# Interface mutations in a nanobody directed at RelE

The site on RelE, the toxin of a bacterial addiction module, posed a mixed chemical problem: a binder had to cover exposed aliphatic and aromatic side chains while accommodating an arginine on a helix and a glutamate on a strand. All structures and outcomes described here were computed, and none was tested experimentally.

Target sequence: MYEIIISEKLSKKLIKLRKKNILQFNAIFKKAEEIQIDPQRYKNLRYPLNNLKRVHIDSHFVLLYSVDEETKTIILEDFIHHDFAY

Starting nanobody: QLQLVETGGGLVKPGGSLRLSCVVSGFDIFYSAMAWVRQAPGKELEWVSSIFEIRDSTYYEDSVKGRFTISTDNAKNTLYLQMSSLKPEDTAVYYCARTDMFSPNIKYWGQGTQVTVSS

Folding the sequences together gives this model.
């Protein structure tokens, strides 16, 4: 089973999001649970960010994450508007 | 180098109180699923309480509800268990643990601190 780690960047955004948009906040954690089960399910970004994967949280925002298969670790990296994700 | 160090155990009479502390290094407890678990002599590990601070979630095993309080001091990266109305059946080694975010599986735990409740 993969270990999930939340990056410092995402952590700061989550604190604000819990107050401003609880639906997106909860959706991120629901999606993280899905990612833990099947980390390779979602699409990689293009070079040079091709070690990052993206998944839609809603119609406008994506969760970015990376997977280290050697350590079985998933890093939840960022939450951004989909227009900035490749 | 993850490290969890429990302190605050000791001998106390029934009805007494203790506060357990767990100083954590190597990760930030605010963004982690944290727990207290205990093991009485000859018994299996028993989950006591959990906290996931960023999700504002706290949970307690039924036999400790109303007597035990789990909390954190995020500035010190320290987890606490305030125990009151202690009973002989609370006698155990208490461990601070980081669990998986979505399951009760223990990922890391400390050396433990002995709590003994006896007349």
């Amino acid at each position: 089973m993969y270990e999930i780690i939340i990056s410092e960047k995402l952590s700061k955004k989550l604190i604000k999001l819990r107050k401003k948009n609880i639906l997106q906040f909860n959706a991120i954690f629901k999606k993280a649970e899905e990612i833990q089960i099947d980390p390779q399910r979602y699409k990689n970004l293009r070079y040079p960010l091709n070690n990052l994967k993206r998944v839609h949280i809603d119609s406008h925002f994506v969760l970015l994450y990376s997977v280290d298969e050697e350590t079985k670790t998933i890093i939840l990296e960022d939450f951004i508007h989909h227009d900035f994700a490749y | 180098q993850l490290q969890l160090v429990e302190t605050g155990g000791g001998l106390v009479k029934p009805g007494g109180s203790l506060r357990l502390s767990c100083v954590v290094s190597g990760f930030d407890i605010f963004y982690s699923a944290m727990a207290w678990v205990r093991q009485a002599p000859g018994k299996e590990l028993e989950w006591v309480s959990s906290i996931f601070e960023i999700r504002d979630s706290t949970y307690y095993e039924d036999s400790v509800k109303g007597r035990f309080t789990i909390s954190t001091d995020n500035a010190k990266n320290t987890l606490y268990l305030q125990m009151s109305s202690l009973k002989p059946e609370d006698t155990a080694v208490y461990y601070c643990a980081r669990t998986d975010m979505f399951s009760p599986n223990i990922k890391y735990w400390g050396q433990g601190t002995q709590v003994t409740v006896s007349s």

Residues are numbered sequentially along each chain, not by an antibody convention. Each variant was made from, and compared with, the best design up to that point, called the working design.

1. F30K and I54E placed charges at two nonpolar positions. In CDR1, F30 had packed on target I15; in CDR2, I54 had contacted target L14 and F25, with a backbone hydrogen bond to target R18. The variant scored below the starting design. It could not be placed reliably on the target, possibly because charged groups are costly to bury against hydrophobic residues.

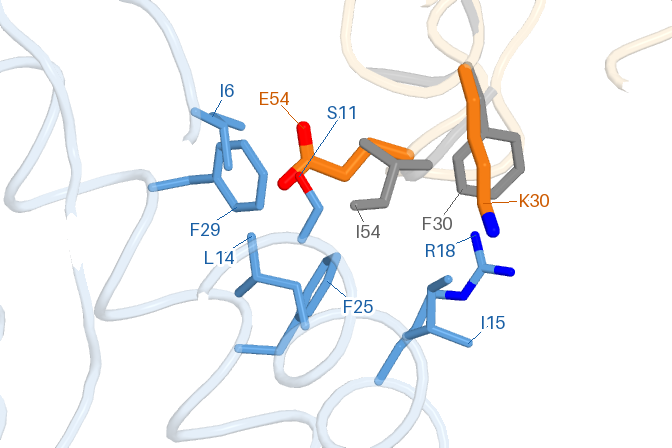
I54E and F30K laid onto the earlier pose, with old side chains gray, new ones orange and target residues, including L14, I15, R18 and F25, blue. Dashes in these pictures mark polar contacts in a single prediction; the description keeps to bonds found in a majority of the models.

2. Y31L and R98H replaced a CDR1 tyrosine that lay against target S11 and I15 and a CDR3 arginine that formed a salt bridge with target E3. The pair was predicted to be deleterious. No dependable binding mode emerged. Histidine, shorter and mostly uncharged, would probably not sustain the salt bridge, but the two effects were not separated.

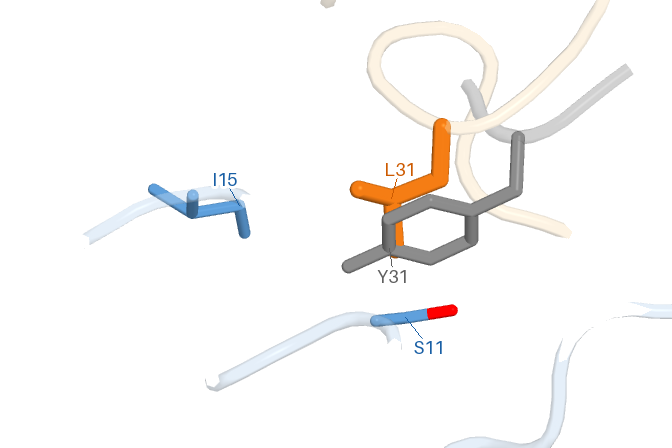
Y31L beside target S11 and I15.

3. E53D shortened a CDR2 residue whose backbone hydrogen-bonded to target R18, and S103A altered a CDR3 serine that grazed target M1. This variant was inferior by the score. Its placement was uncertain, and the original contacts offered no clear explanation.

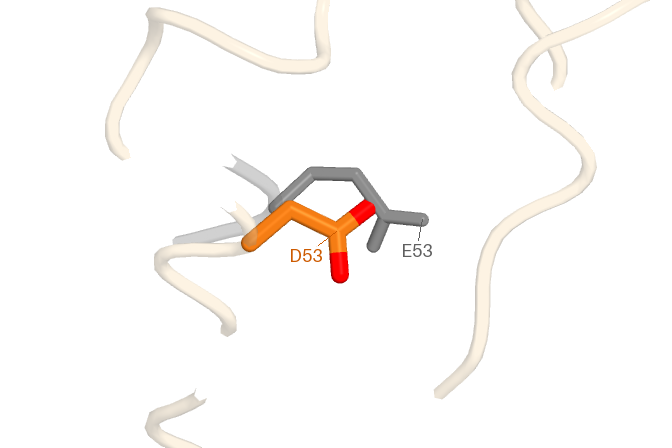
E53D, with no target residue near enough to be drawn.

4. D56E lengthened a CDR2 acid that only brushed target R18. The mutation was predicted to be neutral and was not retained. The glutamate packed on R18 and formed a salt bridge with it, but an exposed ion pair may barely repay the cost of shedding water.

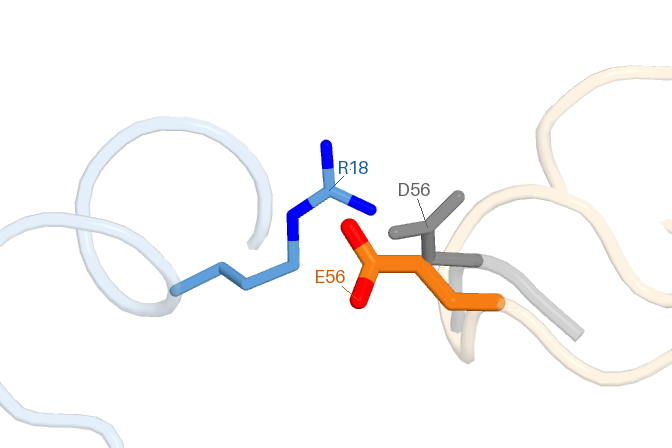
D56E beside target R18.

5. S57L changed a CDR2 serine with no consistent target contact, while D100S replaced the CDR3 aspartate that hydrogen-bonded to target Q36. Together they were predicted to diminish binding. The complex was not modelled with confidence, so loss of the Q36 bond remained only a possible cause.

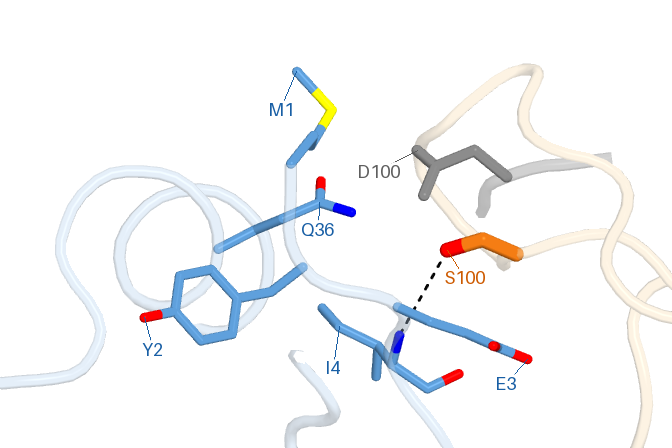
D100S with target M1, E3, I4 and Q36.

6. I54L exchanged the isoleucine on target L14 and F25 for its isomer. The variant scored above the start and became the working design. Leucine kept both contacts and the backbone bond to target R18, and also reached target F29. Moving the branch one carbon outward apparently gave a better fit to this hydrophobic patch.

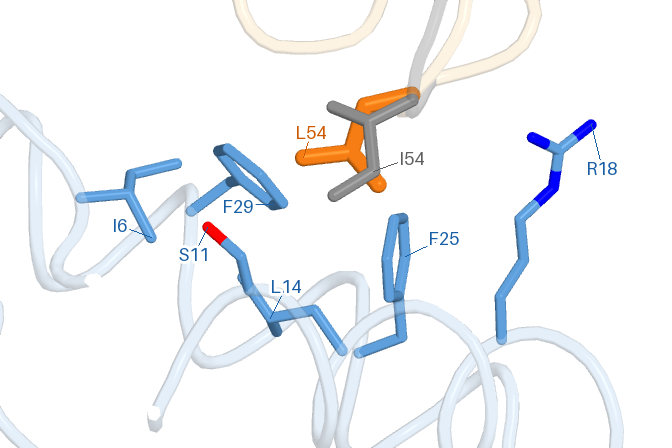
I54L among target L14, R18, F25 and F29.

7. D56E was combined with the CDR3 mutation K107F; the original residues had made only marginal contact with target R18 and M1, respectively. The combination was predicted to be beneficial, and both mutations were carried forward. Binder E56 packed on R18, F107 lay against target M1 and E3, and neighbouring Y108 gained packing and a hydrogen bond with E3. Since D56E alone had been neutral on the earlier background, the ring's coverage of the target's N-terminus was the likelier source of the gain.

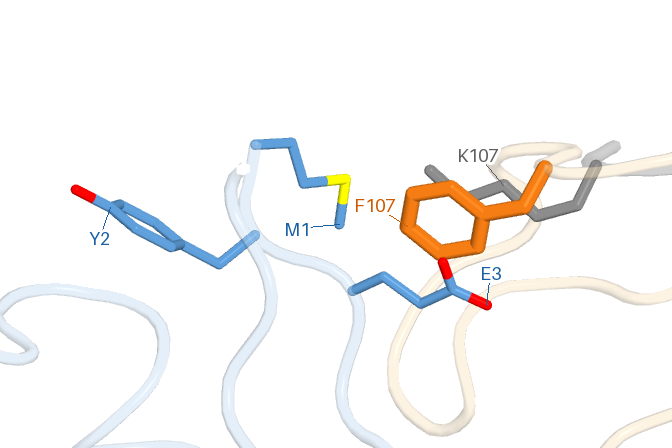
K107F beside target M1, Y2 and E3.

8. R55L replaced a CDR2 arginine resting on target F25 and F29, and M101D replaced a CDR3 methionine contacting target I4, I6 and F29. The variant scored far below the working design. No reliable complex was obtained. A carboxylate facing these nonpolar residues would be expected to be costly, although losing the arginine may also have mattered.

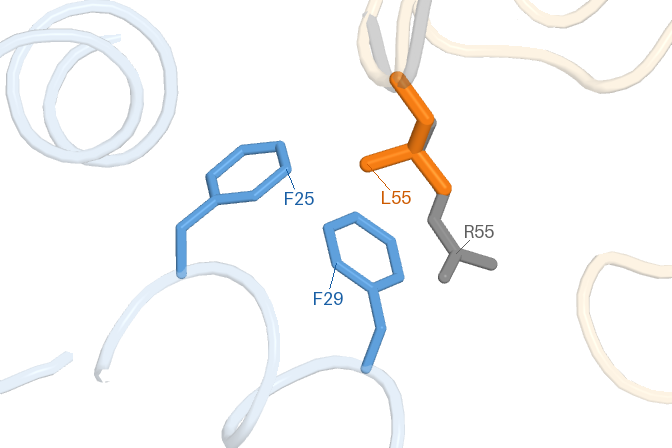
R55L laid onto the earlier pose, with target F25 and F29.

9. D28N and Y31L both lay in CDR1, where D28 had no persistent target contact and Y31 touched target S11 and I15. The variant was superior by the score and became the working design. N28 likewise made no lasting contact, and L31 retained only S11, so the contacts did not explain the gain, and neither mutation could be credited alone. The result did suggest that R98H had been the liability in variant 2.

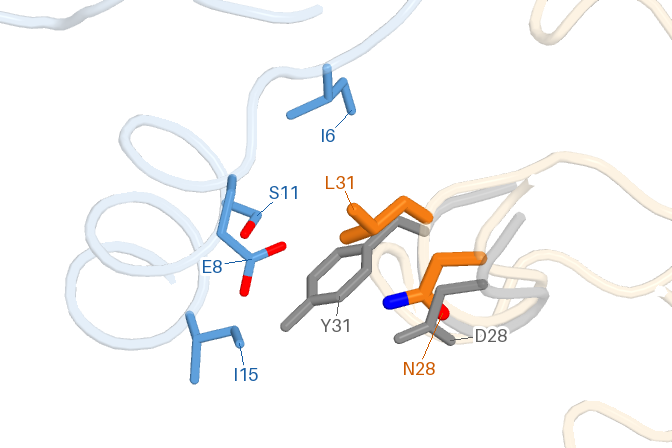
Y31L and D28N with target I6, E8, S11 and I15.

10. F102L and F107R removed two CDR3 rings, the first packed on target I4, F29, A32 and E33, the second on target M1 and E3. The pair was predicted to be strongly deleterious. L102 no longer reached I4 or F29. R107 touched E3 and hydrogen-bonded to the M1 backbone, but binder D100 and N105 lost their packing on M1, as did Y108 on E3. The new bond probably could not offset the lost surface contact.

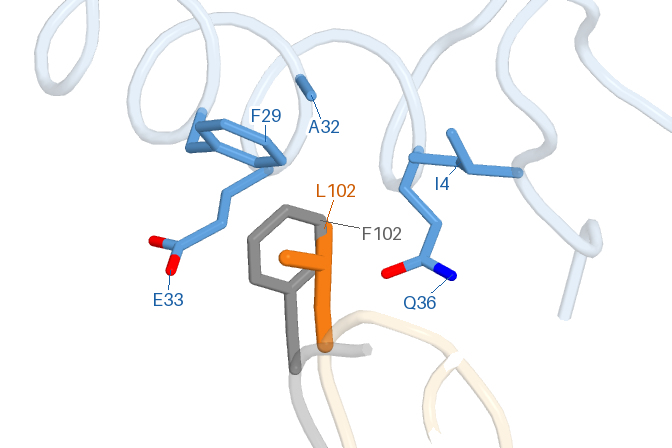
F102L among target I4, F29, A32 and E33.

11. F52L reduced a CDR2 side chain that had rested against target F29. It was predicted to diminish binding. Leucine held no stable contact with the target, suggesting that the reach and flat face of the ring were needed to meet F29.

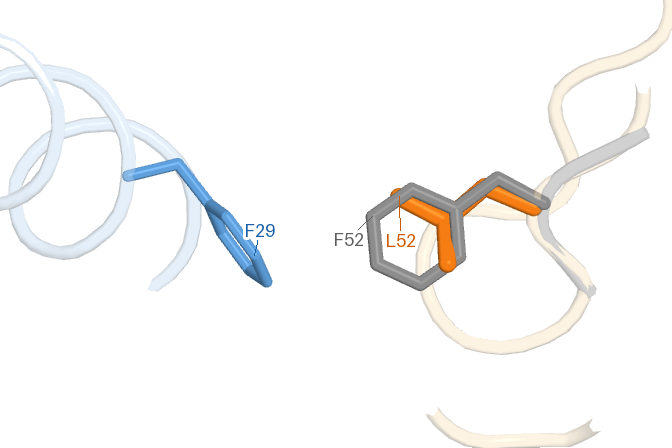
F52L beside target F29.

12. R55I and E56Y altered adjacent residues, which had packed on target F25 and F29 and on target R18, respectively. The variant was markedly inferior by the score. I55 still touched both phenylalanines, and Y56 both packed on and hydrogen-bonded to R18. The contacts therefore did not account for the decline; altered loop shape or charge may have contributed.

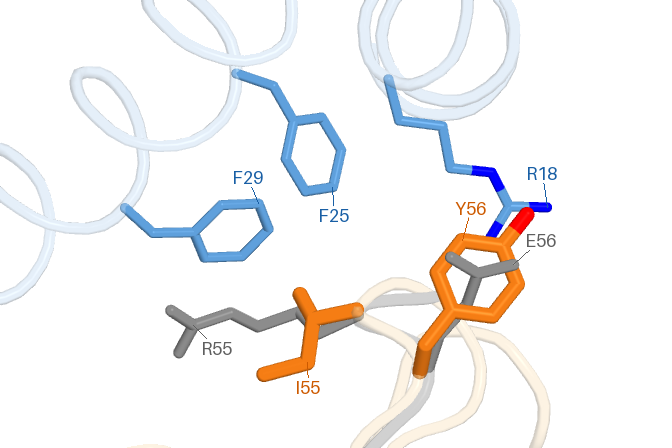
R55I and E56Y with target R18, F25 and F29.

13. D100R reversed the charge of the residue that packed on target M1 and hydrogen-bonded to target Q36. It was predicted to diminish binding sharply. Arginine kept M1 and formed a salt bridge with target E3, but the Q36 bond disappeared. Binder N105 and F107 also lost M1, and Y108 lost its hydrogen bond to E3. The long side chain seemed to gain one ion pair by disrupting the surrounding network.

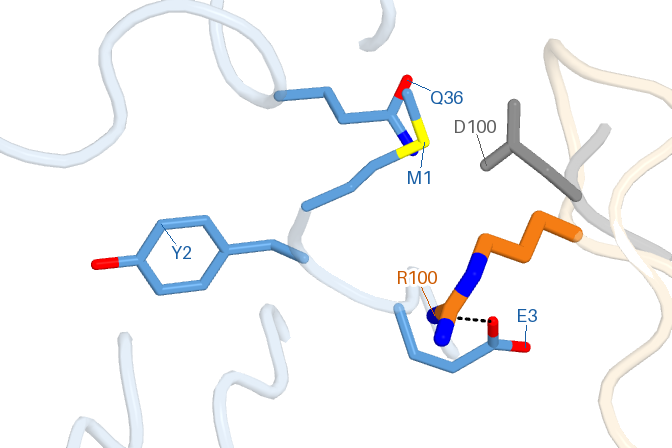
D100R with target M1, Y2, E3 and Q36.

14. D100H and F107W enlarged the aspartate contacting target M1 and Q36 and the phenylalanine contacting target M1 and E3. This variant scored far below the working design. H100 packed on M1 and E3 and hydrogen-bonded to E3 instead of Q36, while W107 exchanged M1 for target I5. Binder R98 lost its salt bridge, Y108 its hydrogen bond and N105 its M1 contact, consistent with crowding around the target's N-terminus.

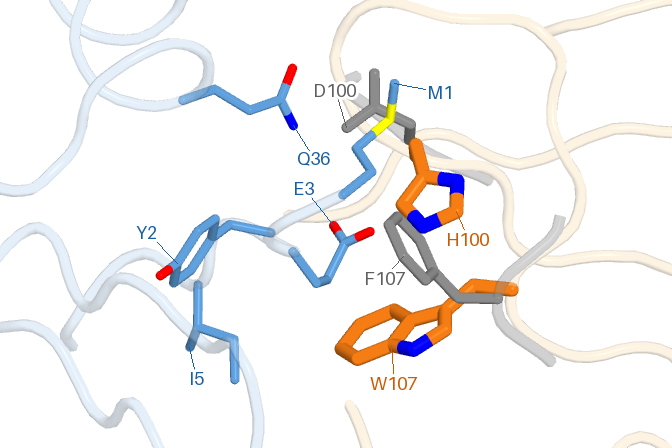
D100H and F107W with target M1, E3, I5 and Q36.

15. R55F put an aromatic ring in place of the arginine lying on target F25 and F29. It was predicted to be highly deleterious. The ring touched both residues, but binder F52 and L54 lost F29, and E53 lost its backbone bond to target R18. A slender, flexible arginine may cover these phenylalanines without displacing the rest of CDR2.

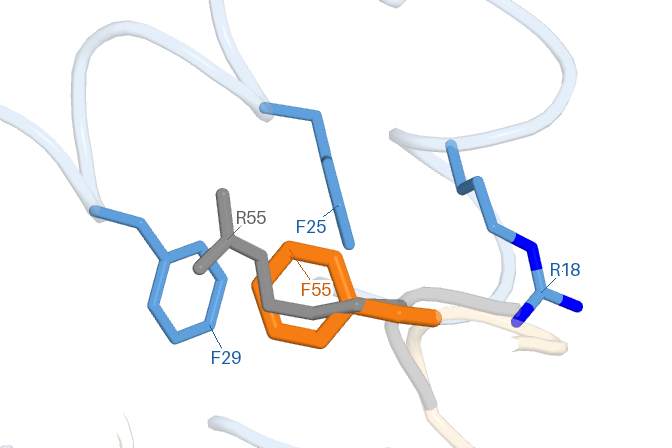
R55F with target R18, F25 and F29.

16. Y108R replaced the CDR3 tyrosine that packed on and hydrogen-bonded to target E3. The variant scored about level with the working design and was not adopted. Arginine formed a salt bridge with E3, apparently an interaction of similar value.

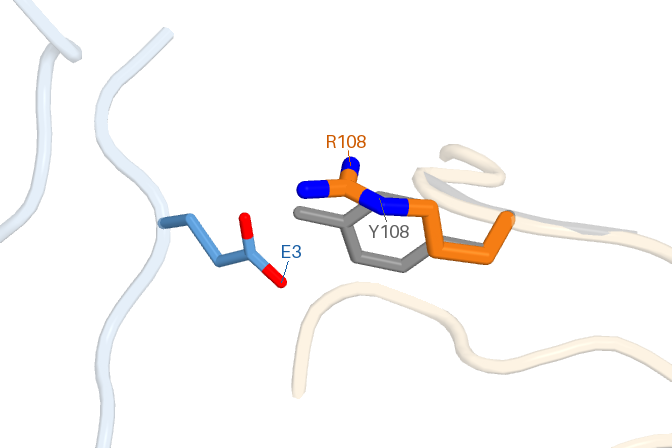
Y108R beside target E3.

17. I29V trimmed a CDR1 residue that had no regular contact with the target. The mutation was predicted to be neutral and was not kept. Valine also stayed out of the interface, which probably explained the lack of effect.

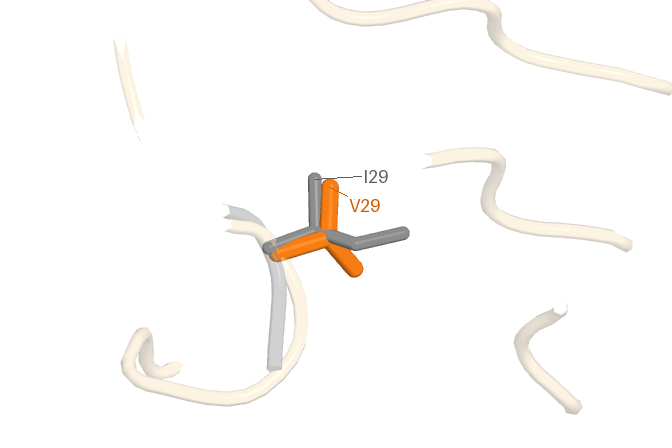
I29V, with no target residue close enough to appear.

18. L31T and R55I introduced β-branched residues where leucine had touched target S11 and arginine had covered target F25 and F29. The variant was far inferior by the score. T31 only skimmed target I6 and S11. I55 retained both phenylalanines, but binder E53 and L54 lost their backbone bonds to target R18. The resemblance to variant 15 suggested that replacing R55 disturbed CDR2, although a contribution from L31T could not be excluded.

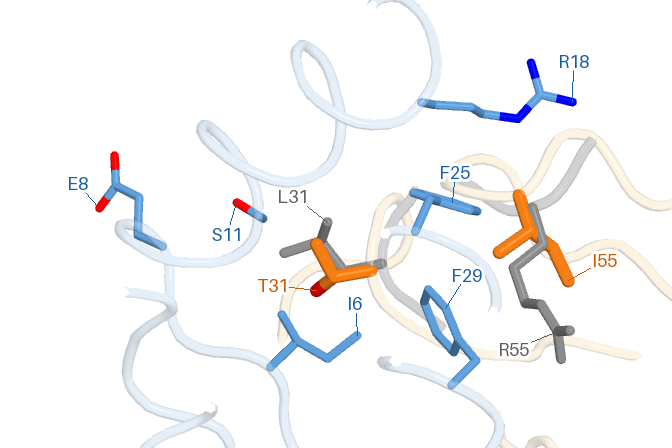
R55I and L31T with target I6, S11, R18, F25 and F29.

The best design overall was variant 9, which carried D28N, Y31L, I54L, D56E and K107F and scored far above the start.

Final sequence: QLQLVETGGGLVKPGGSLRLSCVVSGFNIFLSAMAWVRQAPGKELEWVSSIFELRESTYYEDSVKGRFTISTDNAKNTLYLQMSSLKPEDTAVYYCARTDMFSPNIFYWGQGTQVTVSS

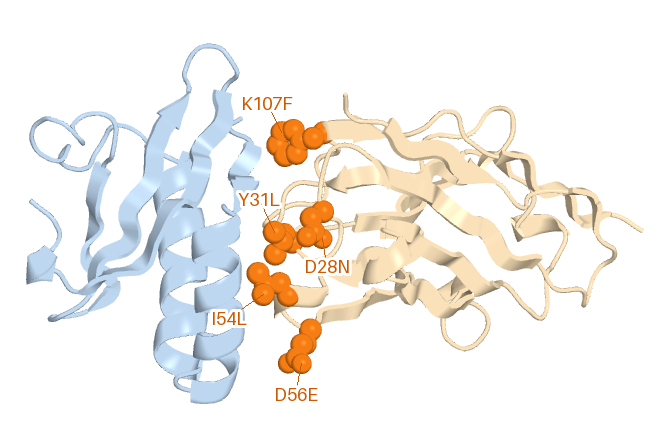
The final complex, with the target pale blue, the binder pale orange and the side chains that differ from the start as orange spheres.

Overall, the predictions favored closely fitted nonpolar side chains around target F29: aromatic rings at binder positions 52 and probably 102, leucine over isoleucine at 54, and methionine at 101, though that was changed only in a pair. They also favored arginine at 55 and a CDR2 backbone positioned to hydrogen-bond to target R18. At the target's N-terminal end, the preferred arrangement had binder R98 paired with target E3, D100 bonded to target Q36, and F107 covering target M1 and E3. Either tyrosine or arginine served at binder position 108.

The predictions disfavored variants that put charges at binder positions 30, 54 or 101, shrank the rings at 52 or 102, enlarged residue 100, or replaced R55 with a hydrophobic residue. New salt bridges and hydrogen bonds did not ensure a predicted gain, least of all when neighbouring contacts were lost.